A leucine near the end of a helix lay at the heart of the site on the bacterial CRISPR-associated endoribonuclease Cas2, with an arginine beside it and a loop rich in proline and glycine just beyond. The binder was an antibody Fv. The structures and binding effects described here, however reasonable they look, were computed and never measured.

Target sequence: MWVFVMFDLPVGTKKERKMATTFRNDLLDLGFEMSQFSVYQKYCPSTEKAEAVGDQIQLRLPPGGKVDILTVTDRQFGNMRRFYAQKVSEENDGRPKQLQLF

Starting Fv: VH: QVQLVQSGAEVKKPGASVKVSCKASGYDFADYIMNWVRQAPGQGLEWMGWINIGRGTTNYAQKVQGRVTMTADTSTSTAYMDLRSLRSDDTAVYYCARLDPYSDHLGMDVWGQGTTVTVSS VL: DIVMTQTPLSLSVTPGQPASISCKSSQSLLEDLGNSYLYWYLQKPGQPPQLLIYKASNRFSGVPDRFSGSGSGTDFTLKISRVEAEDVGIYYCMQLLGTSFTFGQGTKVEIK

The predicted pose of the binder on its target:
């Protein structure tokens, strides 16, 4: 199972910015890795582990904003279609490439 | 200065309900998790659940799932635990305990004084 | 649920002597970044529990340095280097990793 966390948190005040930073660090501490800006992913070996991780995220939710948690199967994750824009000045043919986290 | 003050002792009959309150002071109530933990006479601690006060979301221990409701009123800084369909084995001291989800420790750092609930047949 | 097992369940200690309490979890409490989500609480007679140790080895604010936690994964130990009269009570380990938080059975520490 793969667990995705997608969020849009308020950052208008100093307290809100600290809460948003803490939430991102909590995801890293829970073993998530950043897939894209504000999108984090983690592999879980079972449904039970995915549920436990979801409860740990729910415990740490900031009071504002939106947080979505999506669990997908390994097959659904493997079938993910990945596209990125690349400025091509040479022989690269623009064929879709698997996104790598930086 | 941080305090959790709980409601007084309750004596109930089997099948009744009890609602324990926990009034918070000295901190930003809506930013914290409130846990409920009980202790039967001569027994260990048993976690019952938590409420994320800012979100209103809850997580209940399976043993009490379906019989417990945890709520909070941010206007009065008060958390509530409502336990229904009481049985004699619900006789316990009930504690509220706060948890800062933004802290390094993630521990229950401040506890209420406890509320004794006695369910007598 | 993750089962937490404490040993011993009772301990009588001469004042000034060390004490050691074991806590074992049925599953690893270790997260990917090396933190173990294991906690120690003390309940003194007639009082609510108080936090002593967080994440296996960190002393909570105001906790004397005679208390130390160690261990990782499934096996954890709380040590009191020199037991004092104020250390009397019941010690609980707790895990914070699973879907439910669970406590050990408690270890009663007494002065003899």
């Amino acid at each position: 199972m793969w667990v995705f966390v997608m969020f849009d948190l308020p950052v208008g005040t100093k307290k809100e910015r600290k809460m948003a930073t803490t939430f991102r660090n909590d995801l890293l501490d829970l073993g998530f890795e950043m897939s894209q800006f504000s999108v984090y992913q983690k592999y879980c070996p079972s449904t039970e582990k995915a549920e436990a991780v979801g409860d740990q995220i729910q415990l740490r939710l900031p009071p504002g904003g939106k947080v979505d948690i999506l669990t997908v199967t390994d097959r659904q994750f493997g079938n993910m279609r990945r596209f990125y824009a690349q400025k091509v000045s040479e022989e690269n043919d623009g064929r879709p490439k698997q996104l790598q986290l930086f | 200065q941080v305090q959790l003050v709980q409601s007084g002792a309750e004596v109930k009959k089997p099948g009744a309900s009890v609602k324990v309150s926990c009034k918070a002071s000295g901190y930003d109530f809506a930013d914290y998790i409130m846990n409920w933990v009980r202790q039967a006479p001569g027994q260990g601690l048993e976690w019952m659940g938590w409420i994320n006060i800012g979100r209103g979301t809850t997580n209940y221990a399976q043993k009490v799932q379906g019989r417990v409701t945890m709520t909070a009123d941010t206007s009065t800084s008060t958390a509530y635990m409502d336990l229904r369909s009481l049985r004699s084995d619900d006789t316990a001291v009930y504690y509220c305990a706060r948890l800062d989800p933004y802290s390094d420790h993630l521990g229950m750092d401040v506890w209420g004084q406890g509320t004794t609930v006695t369910v007598s047949s | 649920d993750i089962v937490m097992t404490q040993t011993p369940l009772s301990l009588s200690v001469t004042p000034g002597q060390p004490a050691s309490i074991s806590c074992k979890s049925s599953q690893s409490l270790l997260e990917d970044l090396g933190n173990s989500y294991l906690y120690w609480y003390l309940q003194k007679p007639g009082q609510p529990p108080q936090l002593l140790i967080y994440k296996a080895s960190n002393r909570f604010s105001g906790v004397p340095d005679r208390f130390s936690g160690s261990g990782s994964g499934t096996d954890f130990t709380l040590k009191i280097s020199r037991v004092e009269a104020e250390d009397v009570g019941i010690y609980y380990c707790m895990q914070l990793l699973g879907t439910s938080f669970t406590f050990g059975q408690g270890t009663k520490v007494e002065i003899k």

Binder residues carry H: or L: for the heavy or light chain, and target residues carry no prefix. Numbering is sequential along each chain and follows no antibody scheme.

At the start that leucine, L59, was covered by H:I33, H:W50 and L:F101. H:R55 and H:Y102 met the loop beyond it, H:D28 and H:D31 paired with K15, and L:D32 paired with K42. Each step was made on the best variant so far, the working design, and compared with it.

The first step, H:D31G/H:L106G, decreased predicted affinity sharply. H:D31 had formed a salt bridge with K15 and rested on M19, while H:L106 had only grazed R60. The variant could not be placed reliably on the target. Glycine removes a side chain and loosens the backbone, so either mutation could have been responsible.

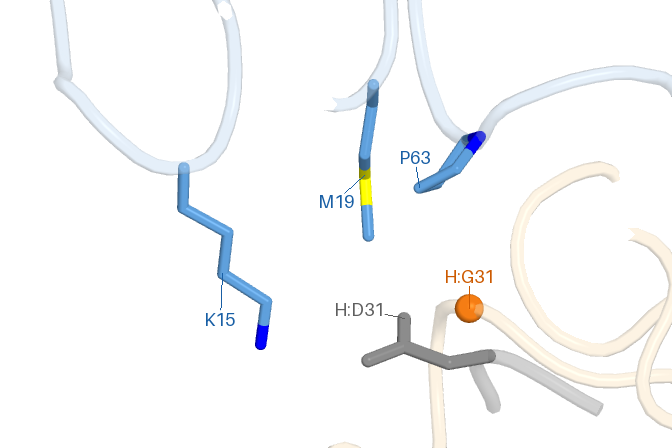
H:D31G is shown near K15, M19 and P63, with the old side chain gray, the new residue orange and the target residues blue. Dashes in these pictures mark polar contacts in a single prediction; the text counts only contacts that most of the models share.

With L:E31N/L:L97F, predicted affinity decreased greatly. L:E31 had lain at the edge of D29 and L30, and L:L97 had hydrogen-bonded to Q56 through its backbone. No dependable model of the complex emerged, and these modest contacts did not explain so large a loss.

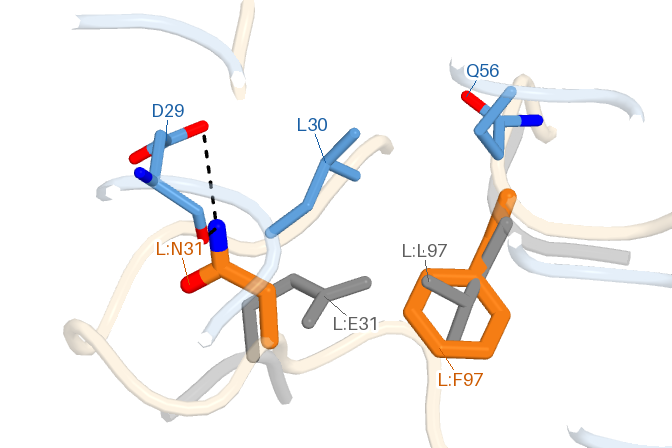
L:E31N/L:L97F is shown with D29, L30 and Q56.

L:Y37N, made alone, decreased predicted affinity. The tyrosine had merely brushed R60, yet without it the binding geometry became uncertain. Its ring may have helped shape the light-chain surface in a way that a small amide could not.

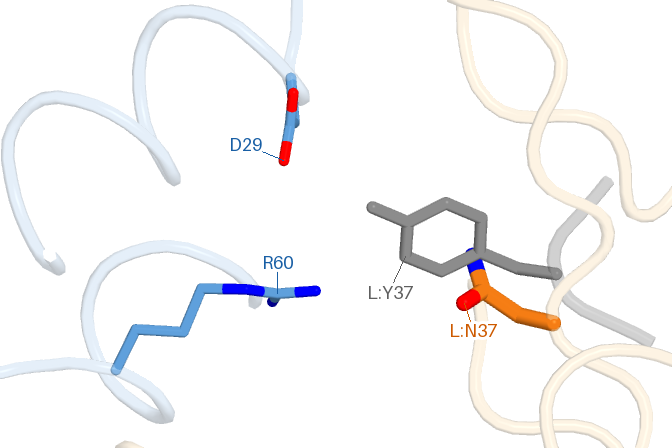
L:Y37N appears beside D29 and R60.

H:R55N/H:L106N brought a large decrease in predicted affinity. From CDR-H2, H:R55 had lain against L61 and hydrogen-bonded to the backbone of P62, G64 and G65. Asparagine probably lacked the reach to do the same, but the variant had no trustworthy placement, and the mutation of H:L106 near R60 may have contributed.

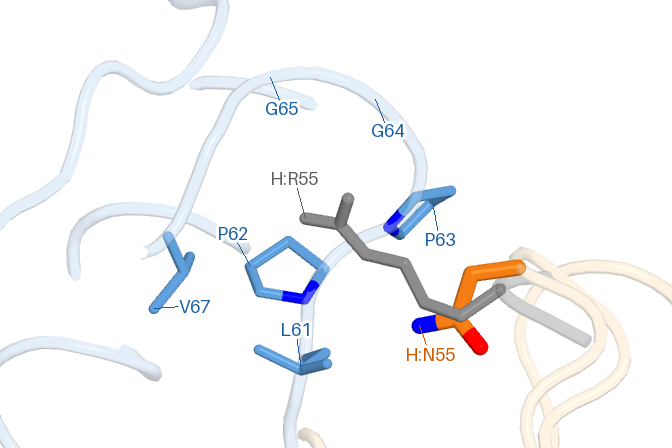
H:R55N is shown against the L61–G65 loop and V67.

Predicted affinity increased with L:L33N/L:L96N, and this variant became the working design. L:N33 lay against D29 as the leucine had, L:N96 kept the backbone hydrogen bond to Q56, and H:W50 lost contact with L59. The contacts offered no clear reason for the gain, although an amide is plausibly a better neighbour for a carboxylate than a hydrocarbon is.

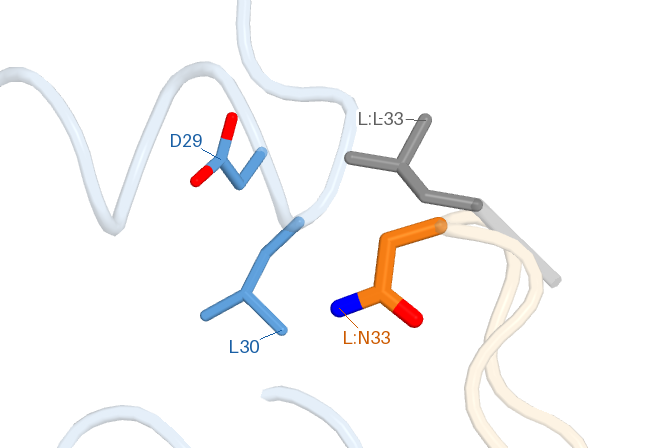
L:L33N is shown near D29 and L30, with the earlier binder superimposed on the new pose.

H:Y102I, in CDR-H3, increased predicted affinity and was kept. The tyrosine had touched M19, P62 and P63, whereas isoleucine settled on the helix residues M19 and T22. Elsewhere H:L106 came against R60, and L:E31 formed a salt bridge with K49. The smaller side chain may have let the surrounding loops seat more closely.

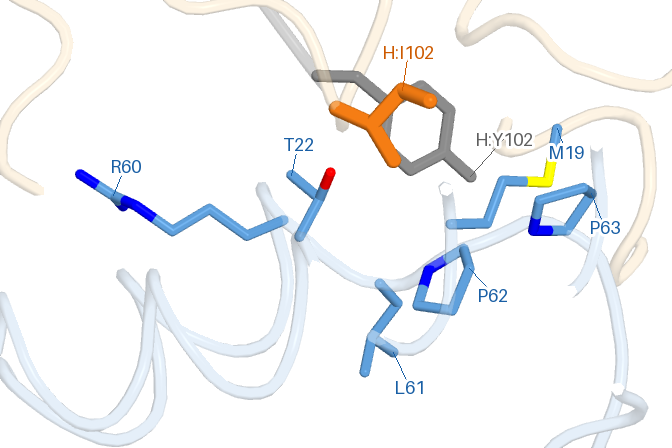
H:Y102I appears among M19, T22, P62 and P63.

After H:P101V/L:Y37G, predicted affinity decreased steeply. Both original residues had pressed against R60, the tyrosine also hydrogen-bonding to it. Valine only skimmed L59 and glycine made no lasting contact, while the H:I102 contact with T22 and the bridge to K49 disappeared. Uncovering R60 was a likely cost.

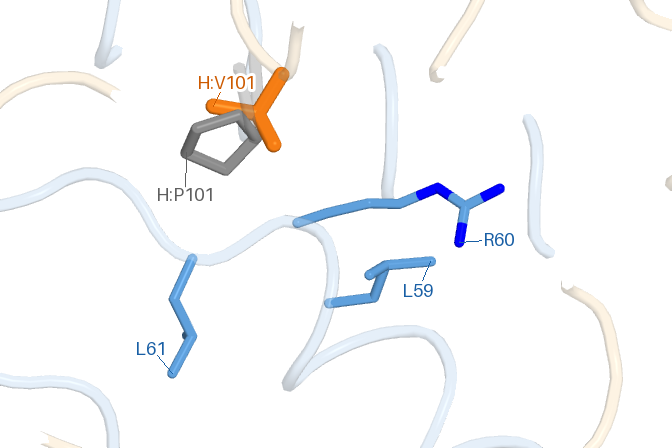
H:P101V is shown with L59, R60 and L61.

H:G56S/L:T99V left predicted affinity essentially unchanged and was not retained. Neither glycine nor serine at H:56 engaged the target steadily. L:T99 had hydrogen-bonded to D55, and valine lay against the same residue with a backbone hydrogen bond, suggesting that the threonine hydroxyl was dispensable.

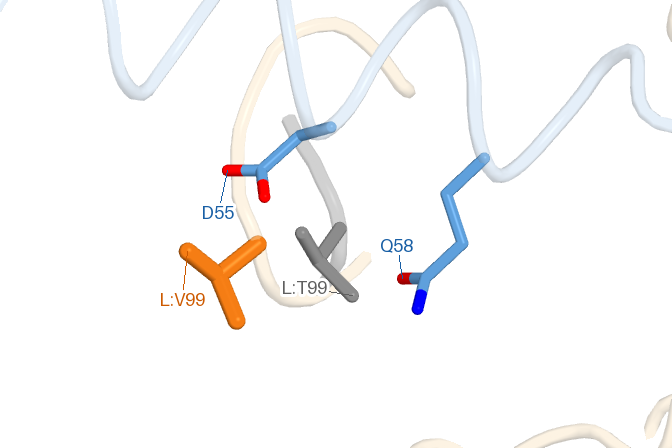
L:T99V appears next to D55 and Q58.

A decrease in predicted affinity followed H:P101Y. Where proline had rested on R60, tyrosine spread over L59, R60 and L61 and hydrogen-bonded to the L61 backbone. However, H:L99 left L59, H:I102 left M19 and T22, and L:K55 came near the similarly charged R60. The larger ring seemed to win its contacts at its neighbours' expense.

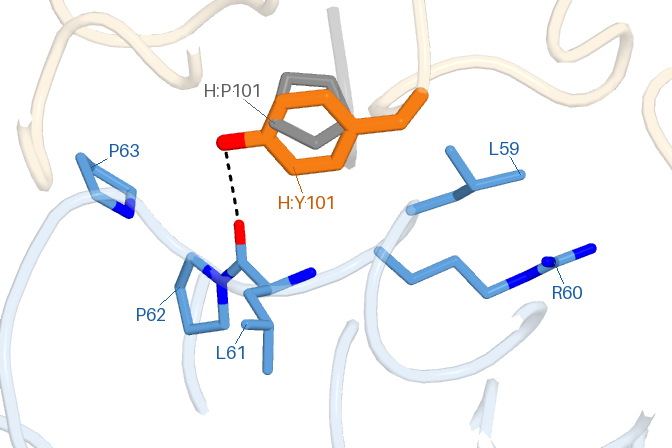
H:P101Y is shown along the stretch from L59 to P63.

H:I102N/L:N96W decreased predicted affinity by a wide margin. H:N102 kept T22 but lost M19, and the tryptophan lay on Q56 and R60 where L:N96 had touched L59. Contacts of H:R55 with P63, H:L99 with L59 and H:P101 with R60 also vanished, as though the indole had crowded the centre, although the two mutations were not separated.

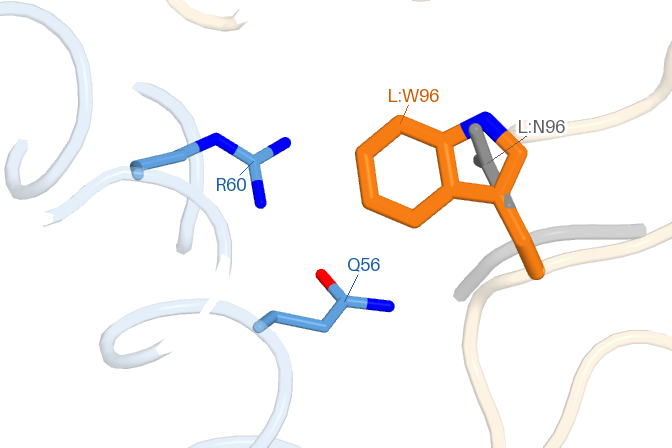
L:N96W is shown with Q56 and R60, the earlier binder overlaid on the new pose.

Predicted affinity held about level with H:I102V/L:L97F, so the working design stood. Valine preserved the contacts with M19 and T22 and added P62, while phenylalanine met Q56 through a backbone hydrogen bond in place of leucine's packing. This tolerance pointed toward L:E31N as the trouble in the second step, albeit in a different background.

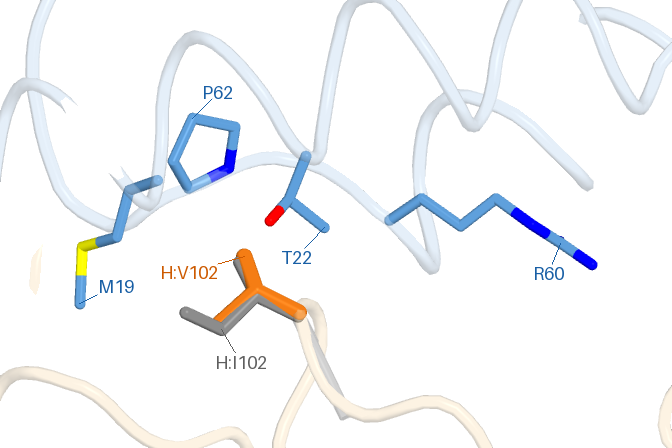
H:I102V appears with M19, T22, R60 and P62.

The single mutation H:R55S decreased predicted affinity severely. Serine still touched L61 but lost P63 and the hydrogen bonds to the backbone of P62, G64 and G65. The binder shifted, and CDR-H3 gave up contacts with L59, R60 and M19; new bonds from H:N52 to the backbone of Q58 and L59 did not compensate. Arginine, long and rich in donors for backbone carbonyls, apparently anchored the whole arrangement.

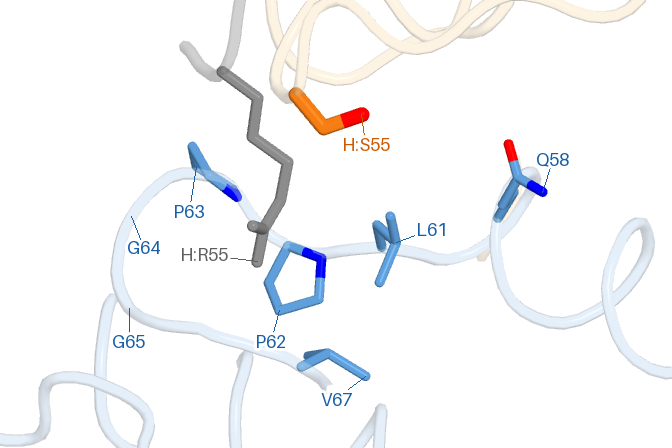
H:R55S is shown beside Q58, the L61–G65 loop and V67.

For H:I33R/H:N52G, the decrease in predicted affinity was large. Arginine stayed against L59 and added hydrogen bonds to the backbone of Q58 and L59, while glycine gave up only faint contacts with L61, P62 and P63. The contacts alone did not account for the result; burying a charge beside L59 or loosening CDR-H2 might have.

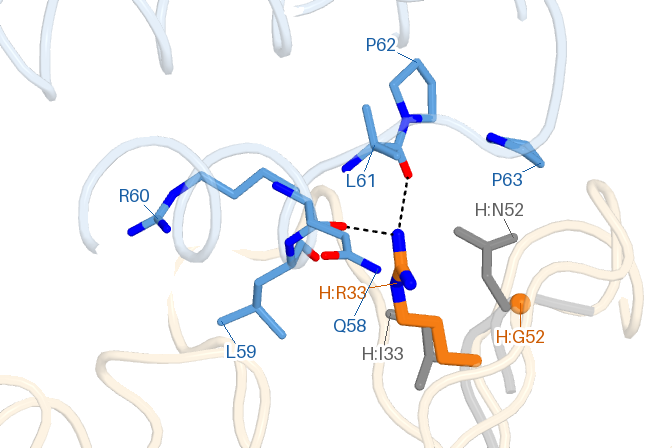
H:I33R/H:N52G is shown along the segment from Q58 to P63.

L:N33L, which restored the starting residue, decreased predicted affinity. Both side chains lay against D29, but with leucine the nearby L:E31 lost its bridge to K49. This reversal isolated part of the earlier L:L33N/L:L96N pair and supported the inference that a polar residue suited the acidic edge of the site.

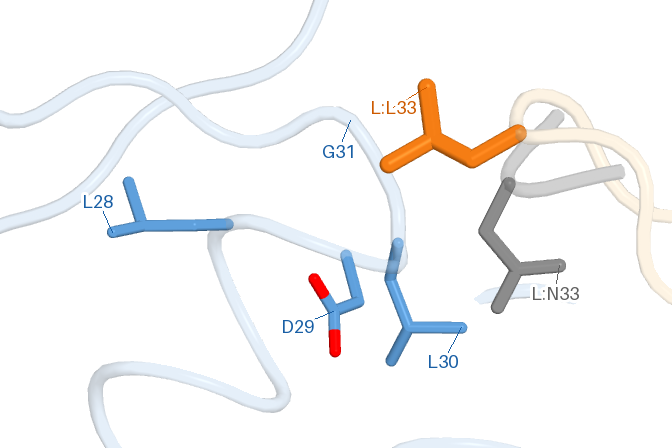
L:N33L appears beside L28, D29, L30 and G31.

Predicted affinity decreased sharply with L:E31D/L:D32S. The salt bridges to K49 and K42 were both lost, and the shorter L:D31 sat against D29, bringing negative charges together. L:S32 found hydrogen bonds to the backbone of D29 and G31, which seemed a poor exchange for the charge pairing.

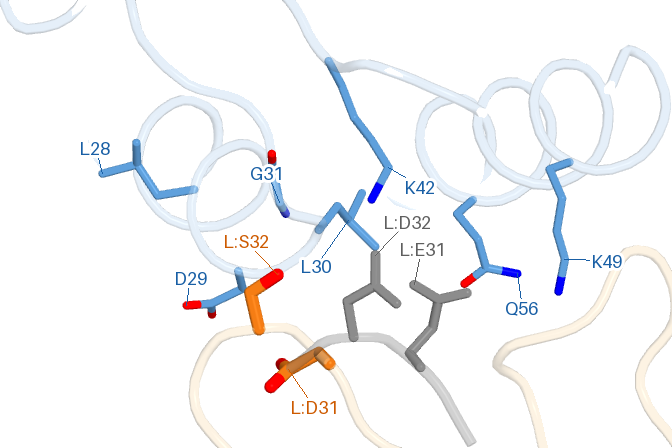
L:E31D/L:D32S is shown with D29, G31, K42 and K49.

L:Y37F/L:G98F increased predicted affinity, and both mutations were carried forward. L:F37 lost the hydrogen bond to R60 but lay against both Q56 and R60. In CDR-L3, where glycine had scarcely reached D55, L:F98 covered E51 and A52, and L:L97 also gained A52. The added packing presumably outweighed the loss of the K49 bridge and the approach of L:K55 to R60, though neither mutation could be credited alone.

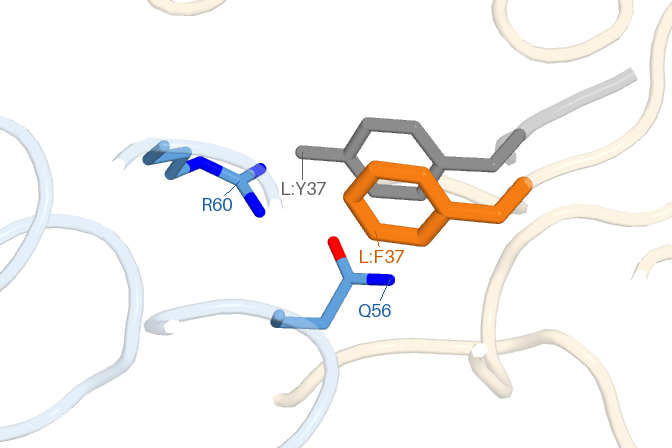
L:Y37F appears against Q56 and R60.

With H:I102S/L:F98R, predicted affinity increased, giving a new working design. Arginine kept the contacts with E51 and A52 and added packing and a salt bridge with D55, a natural match for this acidic helix face. Serine retained only a trace of isoleucine's contact with T22. The salt bridge was the more evident explanation, but the share of each mutation remained unknown.

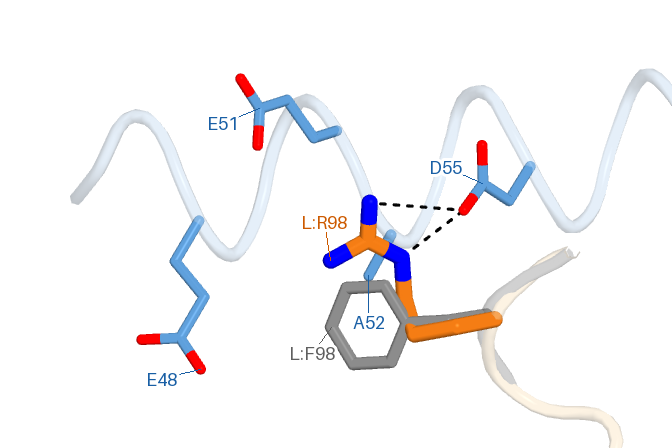
L:F98R is shown with E48, E51, A52 and D55.

H:G54P/H:L99D decreased predicted affinity greatly. Proline fitted more closely against P63, but aspartate abandoned the leucine's contact with L59. Although H:W50 regained L59, H:D31 lost M19, H:R55 lost P63 and H:N59 lost its hydrogen bond to Q58. A carboxylate at the hydrophobic centre was probably costly, and proline may also have strained the turn carrying H:R55.

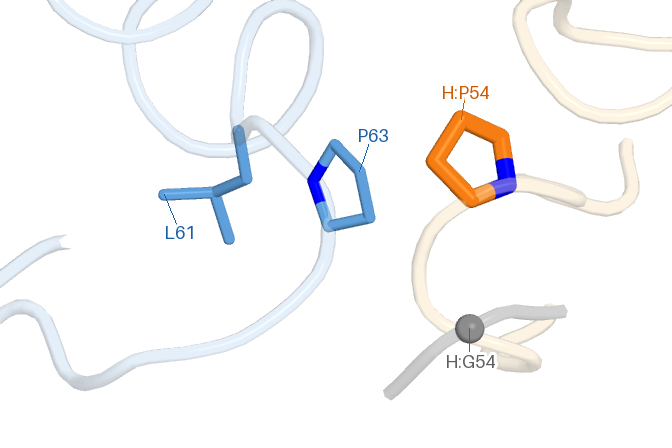
H:G54P appears near L61 and P63.

The best design overall was therefore the one produced by H:I102S/L:F98R. It differed from the start by H:Y102S/L:L33N/L:Y37F/L:L96N/L:G98R, had much higher predicted affinity, and formed a confidently modelled interface.

Its sequence: VH: QVQLVQSGAEVKKPGASVKVSCKASGYDFADYIMNWVRQAPGQGLEWMGWINIGRGTTNYAQKVQGRVTMTADTSTSTAYMDLRSLRSDDTAVYYCARLDPSSDHLGMDVWGQGTTVTVSS VL: DIVMTQTPLSLSVTPGQPASISCKSSQSLLEDNGNSFLYWYLQKPGQPPQLLIYKASNRFSGVPDRFSGSGSGTDFTLKISRVEAEDVGIYYCMQNLRTSFTFGQGTKVEIK

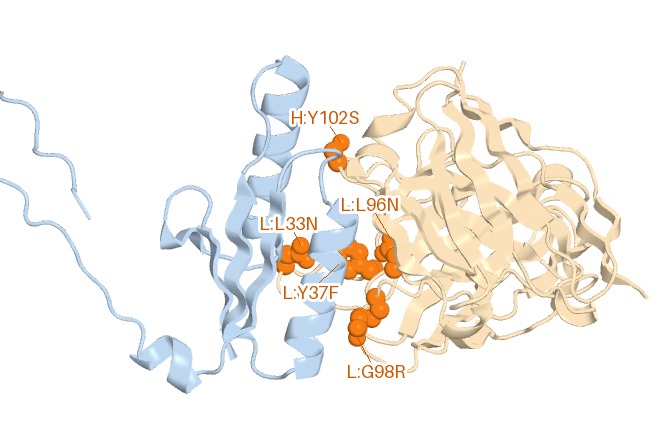
The whole final complex is shown with the target pale blue, the binder pale orange and the side chains that differ from the start as orange spheres.

Against this face of Cas2, the predictions favored a nonpolar centre with a polar, charge-matched rim. L59 was best met by the hydrophobic H:I33, H:L99 and L:F101, and R60 by H:P101, H:L106 and an aromatic ring at L:37, which needed no hydroxyl. The clearest single preference was for arginine at H:55, holding the backbone of the P62–G65 loop. At the rim, the favored design placed acids at H:28 and H:31 for K15 and at L:32 for K42, asparagine at L:33 beside D29, and arginine at L:98 for D55. H:102 accepted isoleucine, valine or serine in the combinations tried. The predictions argued against shortening H:R55, removing the ring at L:37 or placing a large ring at H:101. Less certainly, since the mutations came in pairs, they also disfavored bulk at L:96, loss of the rim's acids, and charged side chains next to L59.